# A nanobody on the surface of Arabidopsis RRP4

The nanobody covered a surface of the *Arabidopsis thaliana* exosome complex component RRP4 where helices lie beside strands bearing both basic and hydrophobic side chains. Every structure described here, and every gain, loss or lack of change, was computed rather than measured.

Target sequence: MVMRKLQLPLSQTQKVRFERAIERLQSLSSSANSDASVIVTDSIPVNHDDAFLKGHGTSEVDGELLATVCGVVERVDKLVYVRTLRARYKPEVGDIVVGRVIEVAQKRWRVELNFNQDGVLMLSSMNMPDGIQRRRTSVDELNMRNIFVEHDVVCAEVRNFQHDGSLQLQARSQKYGKLEKGQLLKVDPYLVKRSKHHFHYVESLGIDLIIGCNGFIWVGEHVEVRDPMAIDDQKDEEMISSSSTGKEQSHIPLETRQTICRIGNAIRVLSNLGFTVTLEVIMETVNLSNSKNIDIHDMLGSEFHVVVAENEAERRRTKRKK

Starting nanobody: QVQLVESGGGLVQAGGSLRLSCAASGRTFSYYGMAWFRRAPGKEREFVAAITWSGDETFYTDSVKGRFTISRDHAKNTVSLQMNSLRPEDTAVYYCAAQSYWLEDYSEYDYWGQGTRVTVSA

Predicted structure:
């Protein structure tokens, strides 16, 4: 039953291993009283002496009430149900988000964020590509497609809620803006926790990781922030390089592309299993794939999902005994 | 190695529909970035549609938007292109392509199928 949601064919041995790993995770979750959060096949404690009603996201198997979806267990009188957390992103002002541009409109871009309405990035709410702070002109309005076009991936901050319920975004810091040479990954927002640090540089790999509060995650080639005093010499070289935009996209080194894809596949596996996605867990999953000599494209197969589930069960067990 | 095999081409009247399919052999490639390209007689190969590894995002050239739909089935290891409201200018050989290490805004494709011919008569 659980395996249907993952859409993974498991051998009989893999089923036993996966079920054992899930059983261990269920045991740890029940012990921790996991703040009512559950994953698929978690046991939901009920008092069988009292009457209870099975609600959404629950199923009774062999006298146990099990979660059939990921979410939060809620109890109202005799009713026990799981409120799914696969709902839309629930924004807060100041959130760091990653999104995809879906429209270039007059003086603004619309950005997909997995919210019930689009994000809106006003031309006035971002740094210009030349890095110079200035008032926007009618020429800037005509050249908005030189900044962002449809399908571009961008990083921004939630500034406010607009009158129509859409999100007003801003991108007035050098850490915001267009994201290139990487992957956008979309995980359910409940798998990402708000923290002080959503921008990560994995120096050993030369990779930037941006974990958006909306569950959109960027993994890409590291982009160095430039000192203005040093930029004049480097800017001339980069301006020449930048003028060959299509060729620059073609020049992403193979090793860098492989690294980005391996990190991306680690995030995909964690998301498929319903695990919280943090830098620590991502990198542990990447390292696990390397130690098992698993090819990047085999990471999304059944064996590695089982291996990751087993590893997470052991990791949580070790943490609780500390 | 990945080998891509297209099917579903043929002759159809203008306004009709066809569904192209692309299947992989050799290994599972469900998690590759996938695309369709086409080459009309006397023209260079052009991009038609692409889909991300997860199927969450789809991309189309302007001339096919609203008429063509790309989709993928991870369980069957296939990618499909549903072509509706076909026009004579859609006549081309259609190719399936795959990216081994897919990135946003990256356009190189590592594997190509042999192509399937689509002819749309007036």
């Amino acid at each position: 039953m659980v395996m249907r949601k993952l859409q993974l064919p498991l051998s009989q041995t893999q089923k036993v291993r996966f079920e054992r790993a899930i059983e261990r995770l269920q045991s740890l979750s029940s012990s921790a009283n996991s703040d009512a959060s559950v994953i698929v096949t978690d046991s939901i404690p009920v008092n069988h002496d009292d009457a209870f009603l099975k609600g959404h996201g629950t199923s009774e198997v062999d006298g146990e009430l099990l979660a059939t979806v990921c979410g939060v267990v809620e109890r109202v009188d005799k009713l026990v149900y799981v409120r799914t957390l696969r709902a839309r992103y629930k924004p807060e002002v100041g959130d760091i988000v990653v999104g995809r541009v879906i429209e270039v409109a007059q003086k603004r871009w619309r950005v997909e964020l997995n919210f019930n309405q689009d994000g809106v990035l006003m031309l006035s709410s971002m740094n210009m590509p030349d890095g110079i702070q200035r008032r926007r002109t009618s020429v800037d309005e005509l050249n908005m497609r030189n900044i962002f076009v449809e399908h571009d991936v961008v990083c921004a901050e939630v500034r406010n809620f607009q009158h129509d319920g859409s999100l007003q975004l801003q991108a007035r810091s050098q850490k915001y803006g267009k994201l290139e040479k990487g992957q956008l990954l979309k995980v359910d927002p409940y798998l990402v926790k708000r923290s002080k640090h959503h921008f990560h540089y994995v120096e050993s790999l030369g990779i930037d990781l941006i974990i958006g509060c909306n569950g959109f995650i960027w993994v890409g080639e590291h982009v160095e922030v430039r000192d203005p005093m040093a930029i004049d010499d480097q800017k001339d070289e980069e301006m020449i390089s930048s003028s060959s935009t299509g060729k620059e996209q073609s020049h992403i080194p193979l090793e860098t592309r492989q690294t980005i894809c391996r990190i991306g596949n680690a995030i995909r596996v964690l998301s498929n299993l319903g695990f919280t996605v943090t830098l620590e867990v991502i990198m542990e999953t990447v390292n696990l794939s390397n130690s098992k000599n698993i090819d990047i494209h085999d990471m999304l197969g059944s064996e590695f999902h089982v291996v990751v589930a087993e590893n997470e069960a052991e990791r949580r067990r070790t943490k609780r005994k500390k | 190695q990945v080998q891509l095999v297209e099917s579903g081409g043929g002759l159809v009247q203008a306004g009709g529909s066809l569904r192209l399919s692309c299947a992989a052999s050799g290994r599972t490639f469900s998690y590759y970035g996938m695309a369709w390209f086409r080459r009309a007689p006397g023209k260079e190969r052009e991009f038609v549609a692409a889909i991300t590894w997860s199927g969450d995002e789809t991309f189309y050239t302007d001339s096919v938007k609203g008429r063509f739909t790309i989709s993928r089935d991870h369980a069957k290891n296939t990618v499909s292109l549903q072509m509706n409201s076909l026009r004579p200018e859609d006549t081309a050989v259609y190719y399936c392509a795959a990216q081994s290490y897919w990135l946003e805004d990256y356009s190189e494709y590592d594997y190509w199928g042999q192509g399937t011919r689509v002819t749309v008569s007036a």

Numbering is sequential along each chain. In the starting binder's CDR3, Tyr101, Leu103 and Tyr106 gathered around target Arg257, while Glu104 reached the strands. CDR2 faced target Arg100, His151 and Lys186, and CDR1 lay near target His297 and Leu300.

## CDR2 and CDR3 across the strands and helices

The first candidate combined p.Ser30Arg, p.Glu57Tyr, p.Ser100Pro, p.Glu104Phe and p.Asp105Gly, and predicted binding was far weaker. Both glutamates had formed salt bridges with target Arg100, but no reliable pose emerged to show which replacement mattered.

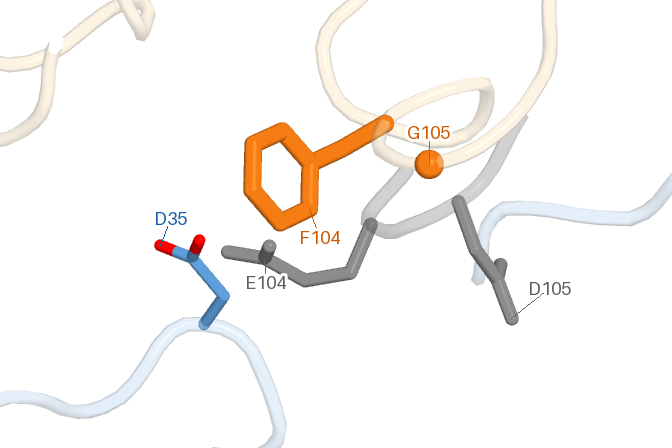
Replacements p.Glu104Phe and p.Asp105Gly near target Asp35, with the old binder laid onto the new pose, old side chains gray, new ones orange and target residues blue. Only one of the repeated predictions is pictured each time, with dashes for its possible hydrogen bonds; the text follows the consensus of the predictions, so the two can differ.

Together, p.Phe59Tyr, p.Ser100Ala and p.Asp105Gly were predicted to be harmless, without benefit. Binder Tyr59 still rested on target His151, and the backbone hydrogen bond from position 100 moved from target His297 to Arg257. Glycine removed a negative charge near target Glu180, a relief perhaps offset by rearranged CDR1 contacts.

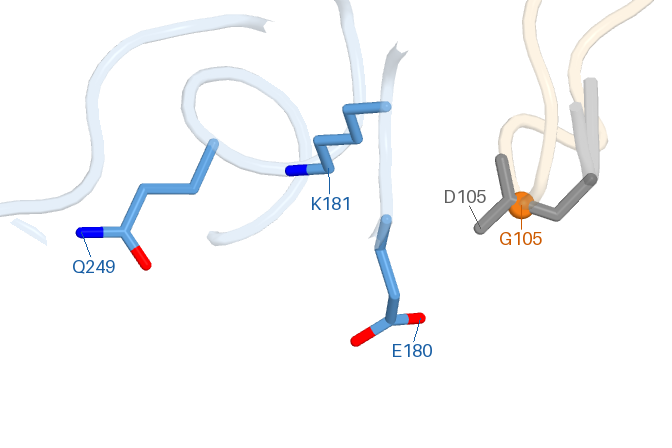
Replacement p.Asp105Gly beside target Glu180, Lys181 and Gln249.

With p.Glu57Ser and p.Ser100Pro, the modelled interface deteriorated sharply. The binder could no longer be placed with confidence. Serine cannot reproduce glutamate's salt bridges to target Arg100 and Lys186, and proline restricts the backbone, so either might have contributed.

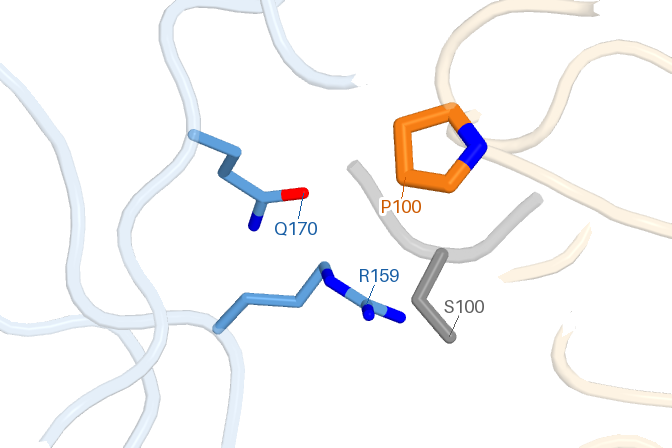
Replacement p.Ser100Pro with target Arg159 and Gln170, the old binder overlaid on the new pose.

The single replacement p.Tyr106Ser was expected to reduce affinity greatly. The tyrosine had lain against target Ile252 and Arg257, and without it the pose became uncertain. Its broad ring probably supplied packing that a small serine could not.

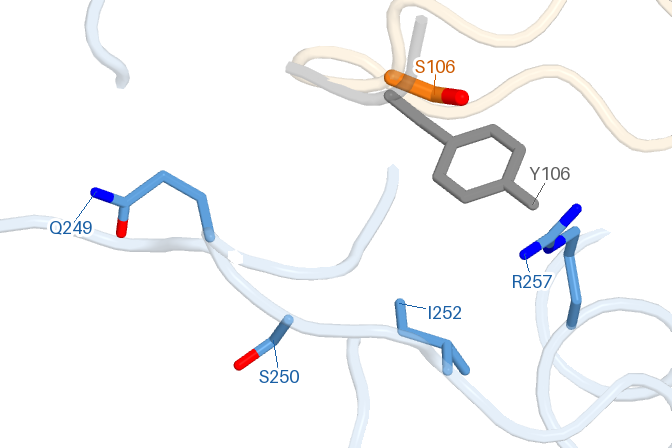
Replacement p.Tyr106Ser among target Gln249, Ser250, Ile252 and Arg257.

The combination of p.Glu57Ser, p.Glu104Phe and p.Asp105Thr was predicted to weaken binding. In a shifted pose, binder Phe104 met target Val153 and Trp218, and Thr105 hydrogen-bonded to the backbone of target Lys181. These contacts apparently did not repay the lost salt bridges to target Arg100 and Lys186. The starting nanobody remained the best design so far.

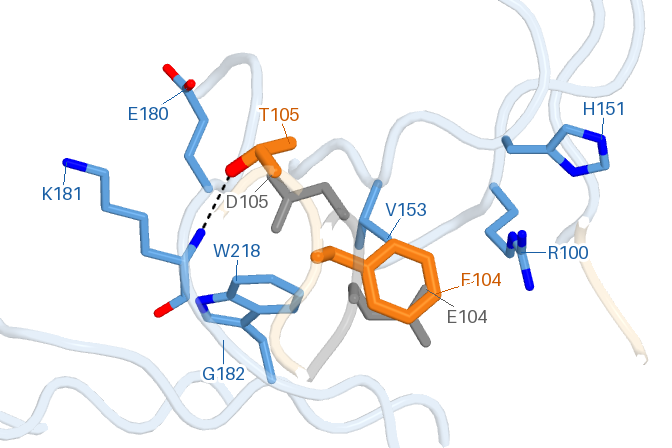
Replacements p.Glu104Phe and p.Asp105Thr near target Arg100, Val153, Lys181 and Trp218.

With p.Trp53Asp, p.Glu57Tyr, p.Phe59Tyr and p.Asp105Gly, the modelled interface improved greatly, and all four were carried forward. Binder position 53 released target Arg268 and Leu300, the pose shifted, and binder Tyr31 reached target Cys261 and Asn265. Tyr57 lay against target Arg100 and His151 and hydrogen-bonded to the arginine; a ring with a hydroxyl suits such flat, polar side chains. Because the replacements at 59 and 105 had appeared in a neutral candidate, those at 53 and 57 seemed the likelier contributors, though neither was isolated.

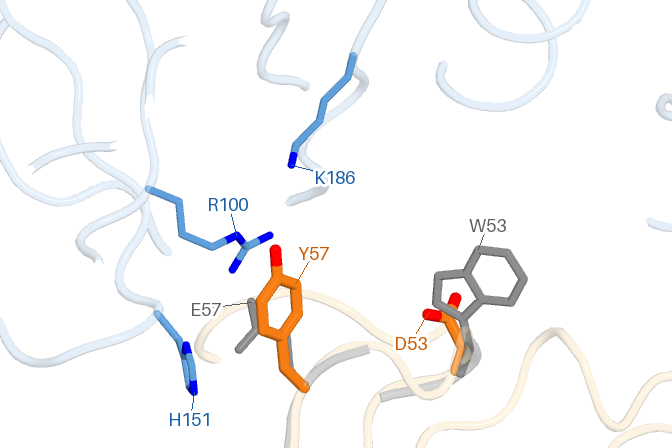
Replacements p.Glu57Tyr and p.Trp53Asp with target Arg100, His151 and Lys186, the old binder overlaid on the new pose.

## CDR3 between target Leu254 and Trp218

Predicted binding was weaker after p.Ser100Glu, p.Glu104Phe and p.Ser107Asp, which were dropped. Binder Glu100 reached target Leu254, Asp107 made a backbone hydrogen bond to target Gln249, and Phe104 added packing on target Leu184. The losses may have counted for more: the salt bridge from position 104, binder Tyr31's bond to target Asn265, and binder Tyr101's contact with target Ile296 and His297.

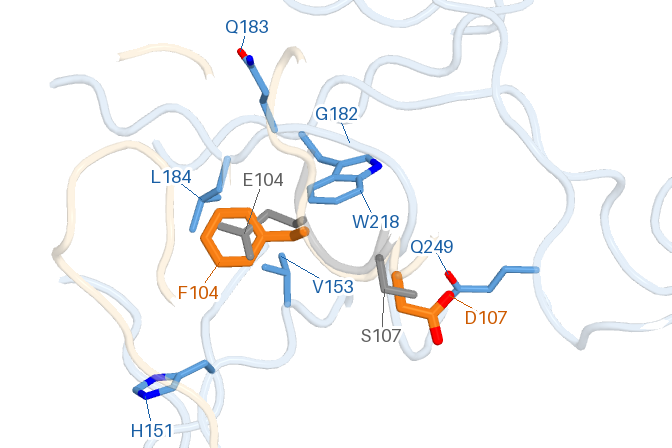
Replacements p.Glu104Phe and p.Ser107Asp with target Val153, Leu184, Trp218 and Gln249.

A candidate carrying p.Gln99Glu, p.Ser100Pro, p.Glu104Phe and p.Tyr111Ser was expected to enhance affinity slightly, and became the best design so far. Binder Pro100 traded a backbone hydrogen bond to target Arg257 for contact with Leu254. Phe104 sat against target Val153, Gln183, Leu184 and Trp218, a largely hydrophobic patch suited to its ring, while Glu99 and Ser111 made no lasting contact. Both proline and phenylalanine had featured in poorer candidates, so their value probably depended on the surrounding sequence.

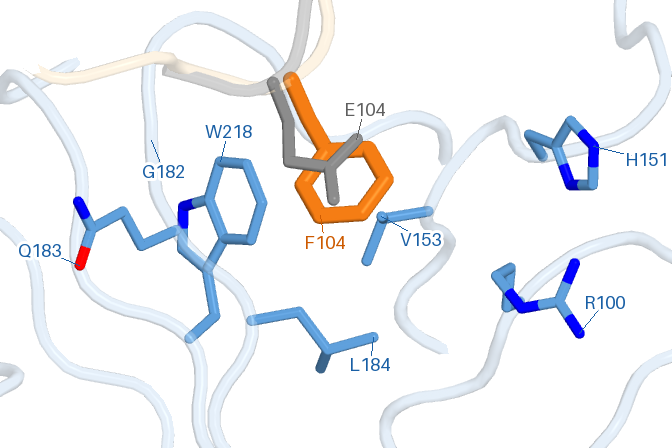
Replacement p.Glu104Phe against target Val153, Gln183, Leu184 and Trp218.

## Around target Arg100 and Arg257

Introducing p.Thr52Asp, p.Tyr57Glu and p.Glu99Gln was predicted to be slightly harmful, and the set was not kept. Binder Glu57 regained a salt bridge to target Arg100, but neither it nor Tyr59 packed against target His151. Asp52 made no steady contact, and Gln99 only grazed target Arg257. Charge pairing seemed an incomplete substitute for aromatic packing.

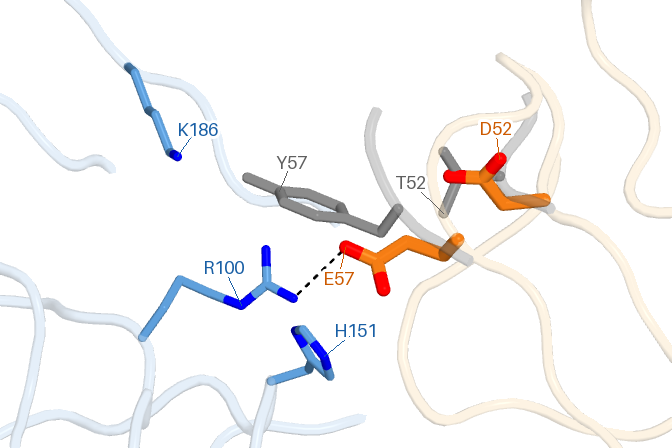
Replacements p.Tyr57Glu and p.Thr52Asp with target Arg100, His151 and Lys186.

The pair p.Glu99Gln and p.Pro100Ala was predicted to strengthen binding slightly, giving a new best design so far. Target Arg257 gained a backbone hydrogen bond with binder Ala100, packing from Tyr106 and a salt bridge with Asp110. A freer backbone or the loss of a negative charge may have let CDR3 settle around the arginine.

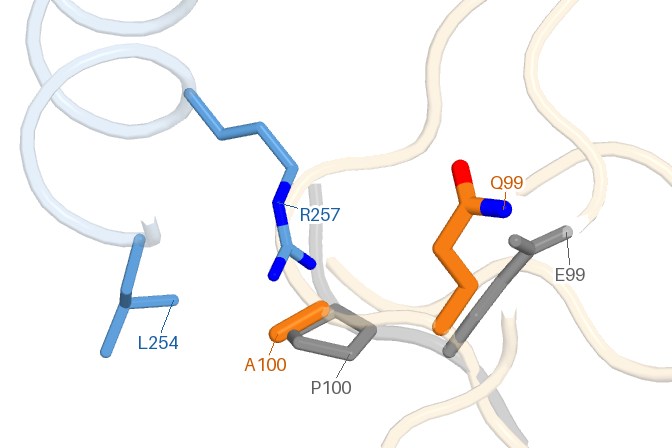
Replacements p.Pro100Ala and p.Glu99Gln beside target Leu254 and Arg257.

Predicted binding was essentially unchanged by p.Thr52Ser with p.Ala100Gln, so neither was adopted. Binder Gln100 kept the backbone bond and added contact with target Leu254, while Ser52 stayed uninvolved. Binder Tyr57 lost its hydrogen bonds to target Arg100 and Lys186 without an evident net cost.

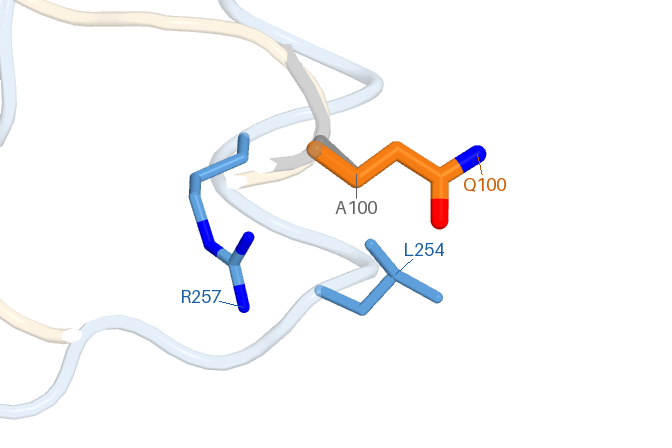
Replacement p.Ala100Gln beside target Leu254 and Arg257.

Under p.Thr52Ser, p.Ala100Glu and p.Ser107Asp, the modelled interface deteriorated slightly, and the candidate was set aside. Binder Glu100 made the same contacts as glutamine had, Asp107 found no stable partner, and Tyr57 again lost its bond to target Arg100. The contacts did not clearly explain the decline.

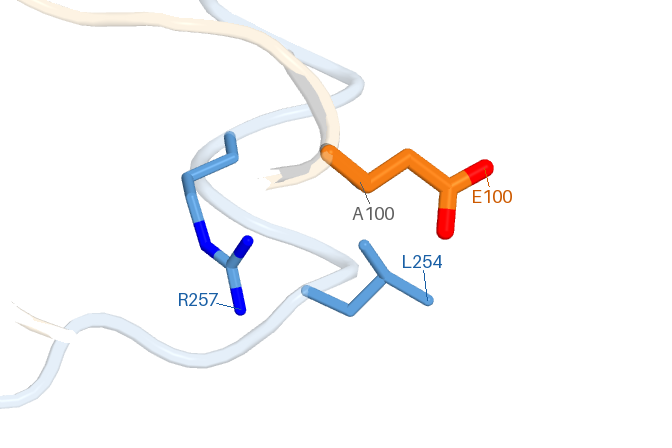
Replacement p.Ala100Glu beside target Leu254 and Arg257.

## CDR2 beside target His151 and Lys186

The replacements p.Thr52Ser and p.Asp56Glu were expected to leave affinity about the same, and were not retained. The longer binder Glu56 merely brushed target Lys186, forming no salt bridge. Tyr57's hydrogen bond to target Arg100 disappeared once more, suggesting that it was dispensable.

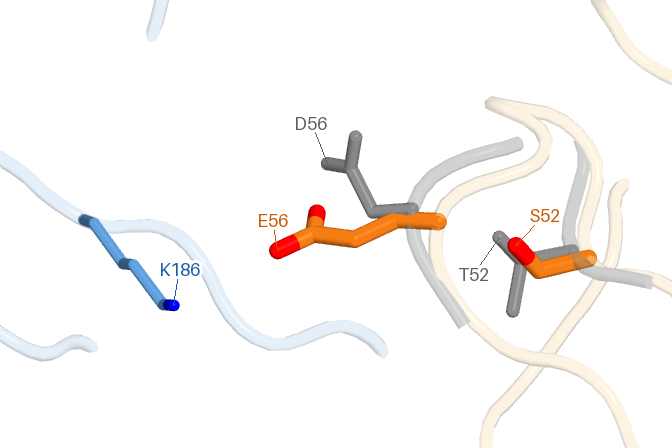
Replacements p.Asp56Glu and p.Thr52Ser with target Lys186.

Combining p.Thr52Ser, p.Tyr57His and p.Ala100Pro made predicted binding far weaker. The smaller binder His57 still touched target Arg100, but lost tyrosine's hydrogen bonds and its packing on target His151. Pro100 kept the backbone bond to target Arg257, which made position 57 the likelier cause, although proline could have contributed.

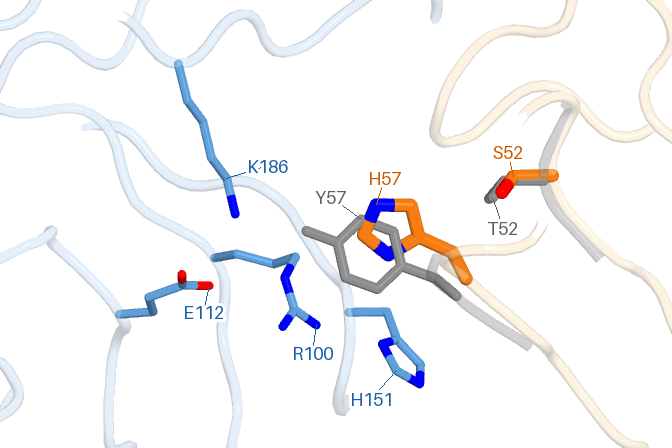
Replacements p.Tyr57His and p.Thr52Ser with target Arg100, Glu112, His151 and Lys186.

## The whole interface

The best design overall was the candidate that introduced p.Glu99Gln and p.Pro100Ala. It differed from the start by p.Trp53Asp, p.Glu57Tyr, p.Phe59Tyr, p.Ser100Ala, p.Glu104Phe, p.Asp105Gly and p.Tyr111Ser, with far stronger predicted binding and a confidently modelled interface.

Final nanobody: QVQLVESGGGLVQAGGSLRLSCAASGRTFSYYGMAWFRRAPGKEREFVAAITDSGDYTYYTDSVKGRFTISRDHAKNTVSLQMNSLRPEDTAVYYCAAQAYWLFGYSEYDSWGQGTRVTVSA

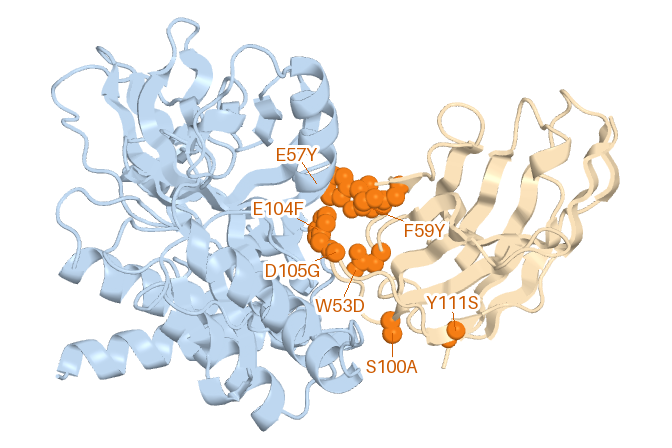
The final complex, with the target pale blue, the binder pale orange and side chains that differ from the start as orange spheres.

The predictions favored a binder that surrounded target Arg257 with large aromatic or aliphatic side chains at 101, 103 and 106, supported by the backbone of Ala100 and the charge of Asp110. Of these, only Tyr106 was tested alone. Nearby, binder Tyr31 covered target Cys261 and His297.

On the strands, they favored tyrosines at binder positions 57 and 59 against target His151, with Tyr57 also covering target Arg100, accompanied by Asp53 and Gly105. Position 104 bonded to the backbone of target Lys181 and Gly182 and packed against Val153 and Trp218 as either glutamate or phenylalanine, with no clear independent advantage for the ring.

The predictions argued most directly against shrinking binder Tyr106 to serine. More tentatively, since these replacements came in groups, they disfavored serine or histidine at 57, paired acidic residues at 100 and 107, and, in most settings, proline at 100.